# A helical minibinder against a DUF2384 domain-containing protein

The binder covered a patch of helices and loops on a DUF2384 domain-containing protein from Rhodocyclales, where methionine, valine and aromatic side chains lay among polar and charged groups. Every structure and binding effect described here was inferred by computation, not observed experimentally.

Target sequence: MTTTTSPLVSKPGSPRAARAKAGTACFMIDSVPISRADPEQRIEILRSGFPADIVTELASSMRWSRDHALAVFRVKRSTAMRKIKTKARLATDESERILSVIDLIEQVQCMVERSGDPSGFDAAAWLAQWLERANPALAGKCPADYLDTNEGIGIVRRLLAQMESGAYA

Starting binder, 69 residues: SKTKREQIEEFADEILNLFALYDLVEVTEEVKEMMIEEIEKLVDEGKSKEEIHKIIFAKLMVYFARLSQ

This is the structural model for those sequences.
């Protein structure tokens, strides 16, 4: 395994990512909500990797155990524990899966805002329950089973949009 | 041919079936009647079927989340 680093790619100002406030589903890149981050900010967090403790924050929001979150993101337990202790960052592929789940939370939040009064709605908790329920559009499989690949994530994103709009094509 | 009211009732059933099909909630006749009234109002406001679906779906998500709290 080889890590290539030059002075131009050092990360003294590596992007920060964290939950905005305890008890919220809002996540930030460099103090900007992820829903409002531009594409370059999103690319940079993926290239640098999320700080490993984002797994703990996201698991808390989803009401998942840490072990369940690690399974969803396909992060080995020993790797995650070491990276959390050393304040290291996740790999790009691990970070893509995490960002995709955060994007799904934001999609749910955007959906409920059409109610006119979403106050008190917990988008992460709702998503966590929906992901774990058998889904007829998936031949009885759970949407959570699809989060391990970019193609599967795309299926889940479209399924949510189709439920919202009633467009089942 | 179907009346406007019958079309709205079928539309409400389609939305409710999404909730029931995914085992999200069990819906009472009272909730369905409230949905139909809201749909009628949105139709009178000139909103498209797709736009109404999104609004009603969002209202139901919030409604049932509050019931489970």
């Amino acid at each position: 395994m080889t890590t290539t680093t030059s002075p131009l790619v050092s990360k003294p100002g590596s992007p920060r990512a964290a939950r905005a406030k305890a008890g919220t589903a809002c996540f930030m890149i460099d103090s900007v909500p992820i829903s409002r981050a531009d594409p370059e900010q999103r690319i940079e967090i993926l290239r640098s990797g999320f700080p490993a403790d984002i797994v703990t924050e996201l698991a808390s929001s989803m009401r998942w155990s840490r072990d369940h979150a690690l399974a969803v993101f396909r992060v080995k337990r020993s790797t995650a524990m070491r990276k959390i202790k050393t304040k290291a960052r996740l790999a790009t592929d691990e970070s893509e899966r995490i960002l995709s789940v955060i994007d799904l939370i934001e999609q749910v939040q955007c959906m409920v805002e059409r109610s006119g009064d979403p106050s008190g709605f917990d988008a992460a908790a709702w998503l966590a329950q929906w992901l774990e329920r058998a889904n007829p559009a998936l031949a009885g499989k759970c949407p959570a089973d699809y989060l391990d690949t970019n193609e599967g994530i795309g299926i889940v994103r479209r399924l949510l949009a189709q439920m919202e709009s009633g467009a089942y094509a | 041919s179907k009346t406007k009211r019958e079309q709205i009732e079928e539309f409400a059933d389609e939305i409710l079936n999404l909730f029931a099909l995914y085992d999200l909630v069990e819906v009472t006749e009272e909730v369905k009647e409230m949905m139909i009234e809201e749909i009628e109002k949105l139709v009178d406001e000139g909103k498209s079927k797709e736009e109404i679906h999104k609004i009603i779906f969002a209202k139901l998500m919030v409604y049932f989340a509050r019931l489970s709290q």

The binder's third helix ran past the target's Met111 to Phe121 and Met163 to Gly166, while its first helix and the following loop lay near target Arg133, Pro136 and Tyr168. Each design mutated the baseline, the best binder so far, and was ranked against it.

## 1. Asp23Tyr/Arg66Glu

Asp23Tyr/Arg66Glu ranked worse than the starting baseline. In the first helix, Tyr23 traded a backbone hydrogen bond with target Arg133 for hydrogen bonding and packing with target Trp126. In the third, Arg66 had formed a salt bridge with target Asp117 and hydrogen bonds to that residue and Ser119. Glu66 kept none of these, plausibly because an acid cannot replace arginine's donors or charge.

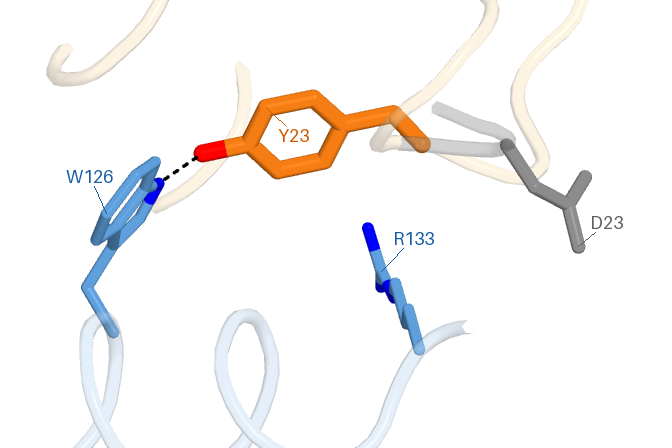
Asp23Tyr near target Trp126 and Arg133, with the old side chain gray, the new one orange and target residues blue. Each close-up shows one of several predicted models, with close polar atoms joined by dashes; some don't hold up in repeat predictions, and the text doesn't count them.

## 2. Leu18Glu/Lys54His

With Leu18Glu/Lys54His, the design ranked worse. Leu18, in the first helix, had rested against target Met163 and Tyr168, greasy partners poorly suited to a carboxylate, and Glu18 met target Gly166 instead. His54, in the third helix, retained target Arg114 and Glu164 but lost Ser165.

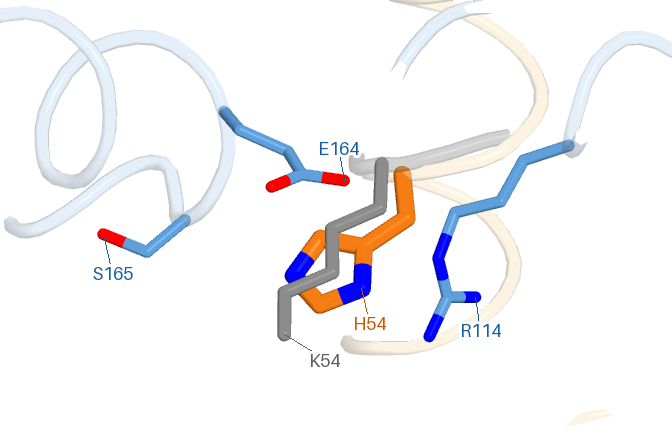
Lys54His beside target Arg114, Glu164 and Ser165.

## 3. Glu50His/Phe57Met

Glu50His/Phe57Met left the ranking about level, and the baseline stayed. His50 settled against target Ser165, which the glutamate had only grazed. Further along the third helix, Met57 kept target Met163 but gave up Met111 and Glu164, while binder Met61 also reached Met163. Flexible hydrophobic side chains may have compensated for the missing ring.

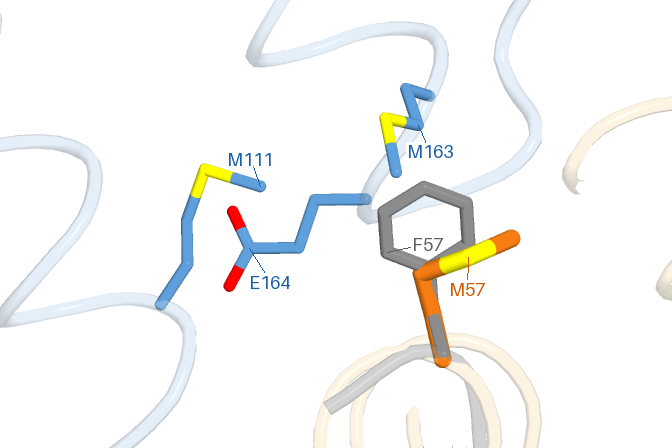
Phe57Met with target Met111, Met163 and Glu164.

## 4. His53Gln/Lys54Thr

The His53Gln/Lys54Thr design ranked worse. His53, in the third helix, had hydrogen-bonded to the backbone of target Glu164 and lain against Ser165 and Gly166. Gln53 merely brushed this stretch, and the short Thr54 retained only Glu164. Polarity alone apparently could not replace the original shapes.

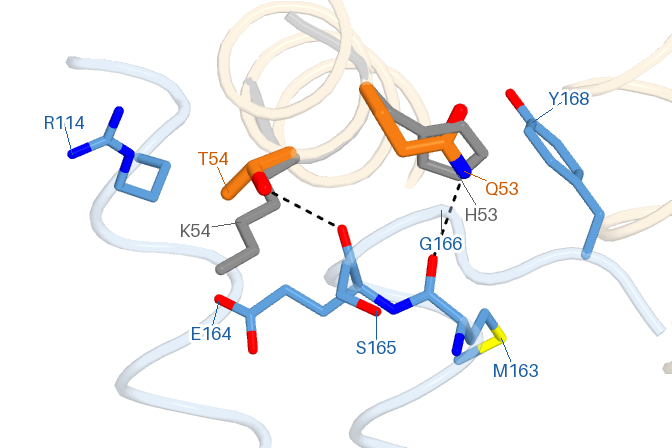
His53Gln/Lys54Thr near target Arg114, Met163 to Gly166, and Tyr168.

## 5. Leu21Glu/Leu24His

Leu21Glu/Leu24His ranked better and became the baseline. Glu21, in the first helix, still touched target Pro136, and His24, in the following loop, still touched target Arg133, so the contacts did not explain the gain. Binder Phe57 lost target Met111, as in designs 1, 2 and 4, suggesting that contact was dispensable.

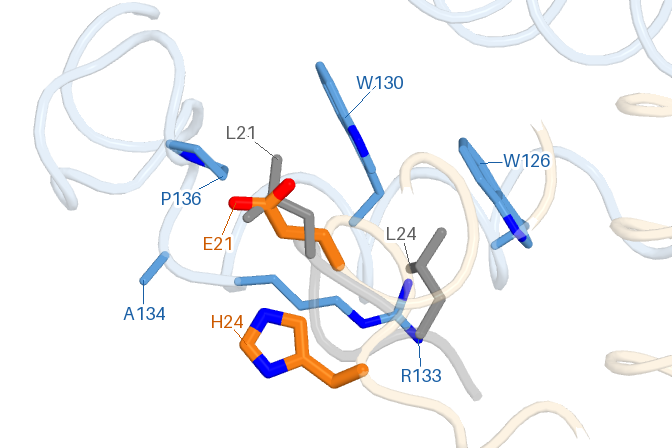
Leu21Glu/Leu24His near target Trp126, Trp130, Arg133, Ala134 and Pro136.

## 6. His53Ser/Arg66Thr

Combining His53Ser and Arg66Thr ranked far worse. Ser53 lost the hydrogen bond to target Glu164, and Thr66 touched target Gly120 in place of the bonds to Asp117 and Ser119. Both side chains were probably too short for the old interactions, leaving the helix poorly held at two separate points.

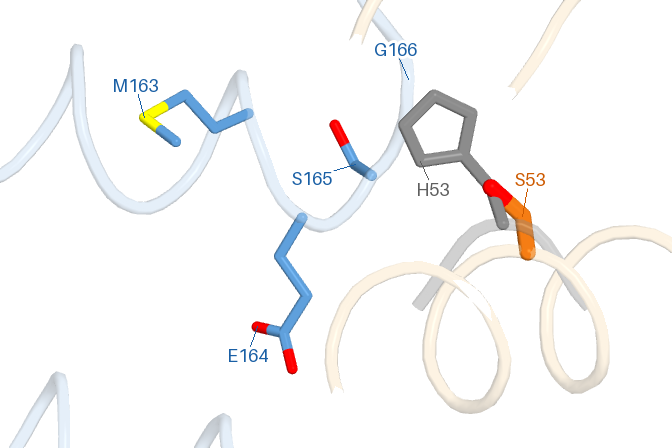
His53Ser beside target Met163 to Gly166.

## 7. Tyr22Phe/Glu50Asp

Tyr22Phe/Glu50Asp ranked about the same and was not kept. Without its hydroxyl, the first-helix ring left target Asn135 and Pro136 for the more hydrophobic Trp126, Trp130 and Leu160, retaining Met163. Binder Asp23 gained hydrogen bonds to target Trp126 and Arg133, while Asp50 lost a marginal contact with target Ser165.

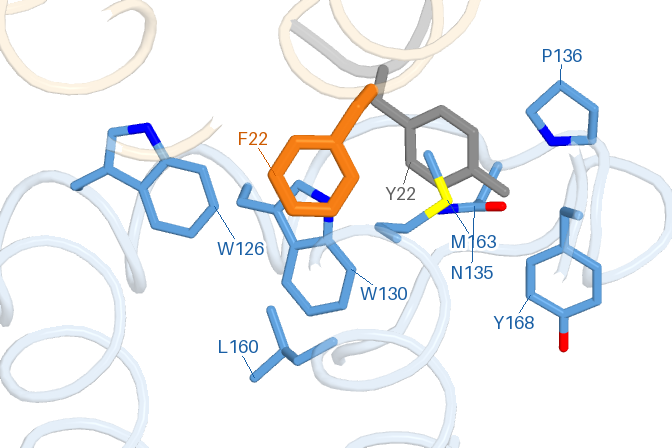
Tyr22Phe among target Trp126, Trp130, Asn135, Pro136, Leu160, Met163 and Tyr168.

## 8. Lys54Ala/Ala58Tyr

Lys54Ala/Ala58Tyr ranked far worse. The binder could not be placed reliably, so its new contacts were unknown. Ala58, in the third helix, had fitted against target Val112, Arg114 and Ser115, where a tyrosine ring probably lacked room. Ala54 also removed most of the side chain that had reached target Glu164 and Ser165.

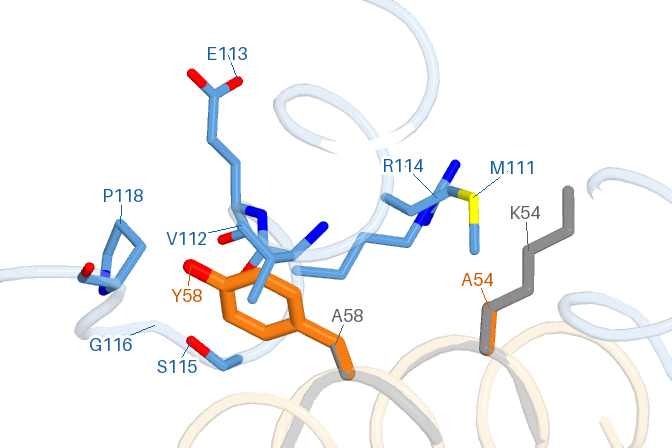
Lys54Ala/Ala58Tyr laid onto the earlier design's pose, near target Met111 to Gly116 and Pro118.

## 9. His53Lys/Ile55Glu

The ranking was far worse for His53Lys/Ile55Glu. Lys53 only skimmed target Ser165 and Gly166 and lost the Glu164 hydrogen bond, suggesting that a flexible amine could not mimic histidine's flat ring. Glu55, like the isoleucine, hardly met target Arg114 and Ser115, though it could have affected the binder's own fold.

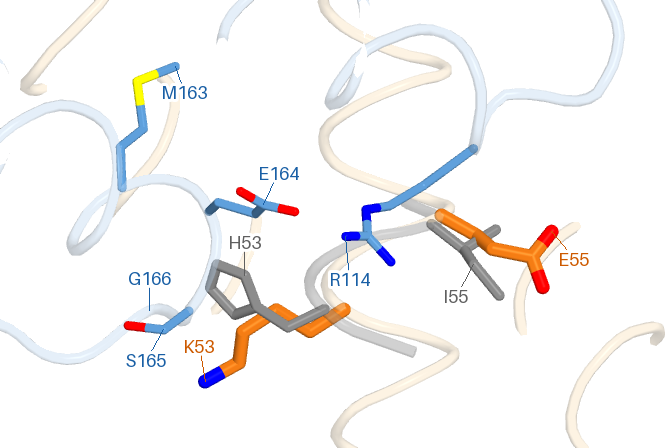
His53Lys/Ile55Glu near target Arg114 and Met163 to Gly166.

## 10. Glu14Asp/Met61Leu

Glu14Asp/Met61Leu ranked roughly even with the baseline, which was retained. Neither acid at first-helix position 14 engaged the target consistently. Leu61, in the third helix, preserved contact with target Phe121 and Trp126 and exchanged Met111 for Val112. A similarly sized hydrophobic side chain seemed adequate here.

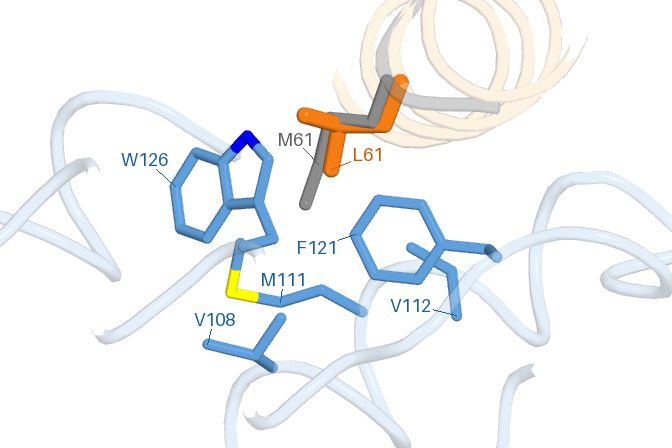
Met61Leu among target Val108, Met111, Val112, Phe121 and Trp126.

## 11. Ala58Thr/Gln69Arg

Ala58Thr/Gln69Arg ranked far worse. Thr58 gained target Met111 but lost Arg114, while binder Lys54 also left Arg114 and binder Lys59 lost its hydrogen bond to target Ser115. Even a small branch may have disturbed the helix's seating. At the binder's end, Arg69 gave up only a faint contact with target Gly120.

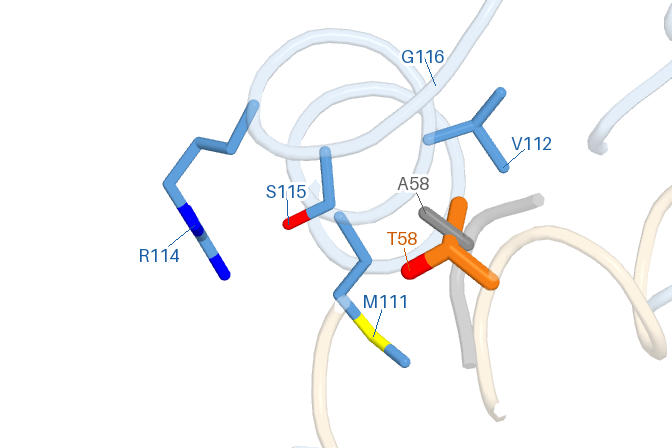
Ala58Thr against target Met111, Val112 and Arg114 to Gly116.

## 12. Met61Ala/Arg66Val

Introducing Met61Ala/Arg66Val gave a design that ranked far worse. Ala61 scarcely reached target Met111, Phe121 and Trp126, probably leaving hydrophobic space unfilled. Val66 touched target Gly120, but its nonpolar side chain could not reproduce the bonds to Asp117 and Ser119. Binder Tyr22 and His24 lost contacts too.

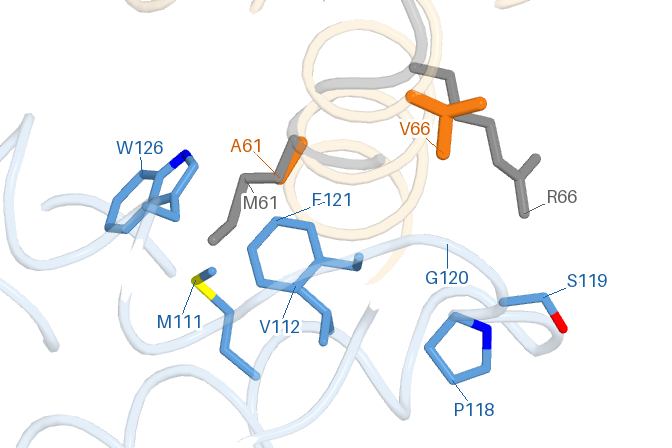
Met61Ala/Arg66Val with target Met111, Val112, Pro118 to Phe121, and Trp126.

## 13. Lys59Thr/Ala65Val

Lys59Thr/Ala65Val, both in the third helix, ranked worse. Thr59 lost the lysine's hydrogen bond to the backbone of target Ser115. Val65 touched target Phe121 just as alanine had, and binder Val62 lost target Val112. Both new residues branch near the backbone, which helices generally disfavor and which may have contributed.

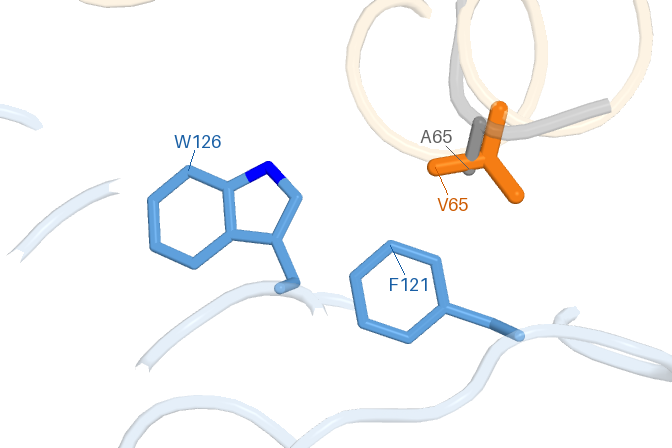
Ala65Val near target Phe121 and Trp126.

## 14. His24Arg/Ala58Glu

The His24Arg/Ala58Glu design ranked far worse. Arg24 lost contact with the similarly charged target Arg133. Glu58 formed a salt bridge with target Arg114 but approached the acidic Glu164 and lost alanine's close packing. The binder shifted, and its Tyr22 left target Asn135, Pro136 and Met163, consistent with crowding at position 58.

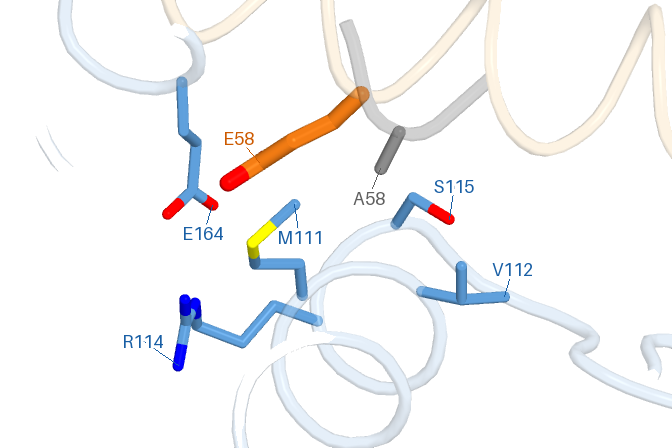
Ala58Glu near target Met111, Val112, Arg114, Ser115 and Glu164.

## 15. Lys54Ile/Ala58Pro

Lys54Ile/Ala58Pro ranked far worse than the baseline. Ile54 made only glancing contact with target Arg114, Glu164 and Ser165. Pro58 exchanged target Val112 for Met111, and binder Lys59 lost its hydrogen bond to target Ser115. Proline is bulkier than alanine and lacks a backbone NH, so it may have distorted the helix.

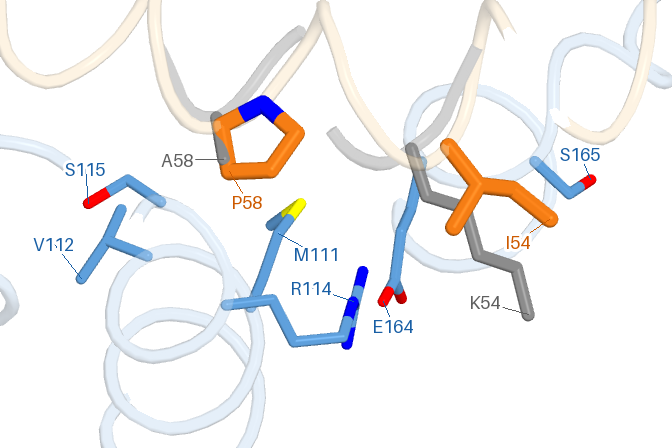
Lys54Ile/Ala58Pro with target Met111, Val112, Arg114, Ser115, Glu164 and Ser165.

## 16. Tyr22Gln/Ala65Trp

Tyr22Gln/Ala65Trp ranked better and was kept. Gln22 gave up target Pro136 but retained Met163, and hydrogen-bonded to Trp130, Asn135 and, through a backbone interaction, Arg133. Where alanine had met only target Phe121, Trp65 also spread across target Arg63, Asp122, Ala125 and Trp126 and hydrogen-bonded to the Gly120 backbone. Added polar bonding and broader ring packing could each have helped.

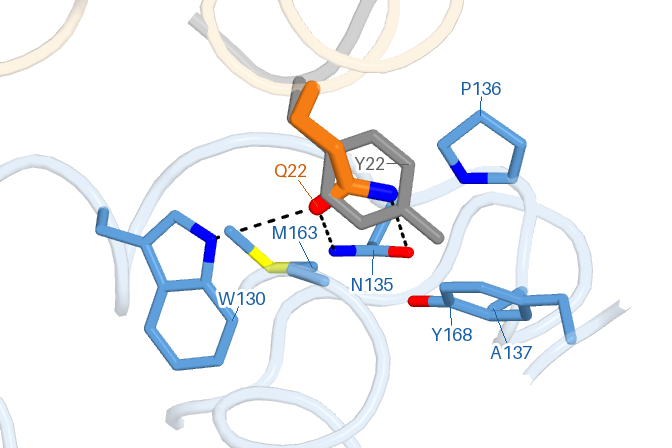
Tyr22Gln among target Trp130, Asn135 to Ala137, Met163 and Tyr168.

## The final design

Design 16 was the best overall, carrying Leu21Glu/Tyr22Gln/Leu24His/Ala65Trp. It ranked far better than the start, with a confidently predicted interface.

Final binder: SKTKREQIEEFADEILNLFAEQDHVEVTEEVKEMMIEEIEKLVDEGKSKEEIHKIIFAKLMVYFWRLSQ

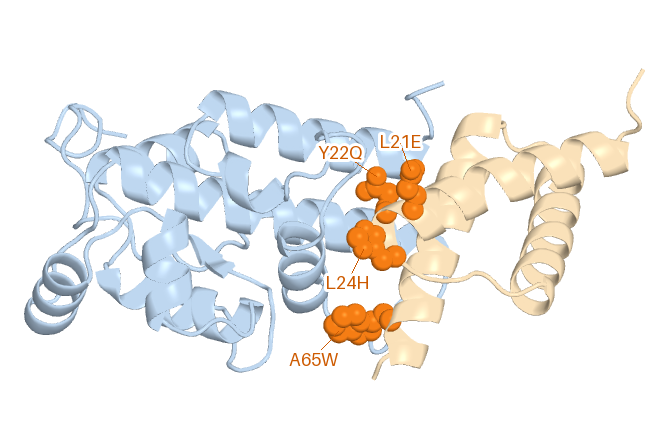
The final complex, with the target pale blue, the binder pale orange and side chains that differ from the start as orange spheres.

## What this target wants from a binder

Because mutations came in pairs, preferences at single positions remain inferences. The predictions favored a closely seated third helix: His53 bonded to the target's Glu164 backbone, a small Ala58 against target Val112 and Ser115, and Arg66 reaching target Asp117 and Ser119. Long lysines were favored at binder positions 54 and 59, even with Lys54 near the positive target Arg114.

Binder positions 57 and 61 suited sizeable hydrophobic side chains, with methionine tolerated at 57 and leucine at 61. Trp65 offered a broad ring for the surface around target Phe121. In the first helix, the predictions favored Leu18 against target Met163 and Tyr168, hydrogen-bonding Gln22, and polar Glu21, with His24 just beyond.

They argued against enlarging binder Ala58, truncating Met61, making Leu18 acidic, or sacrificing the hydrogen bonds of His53 and Arg66.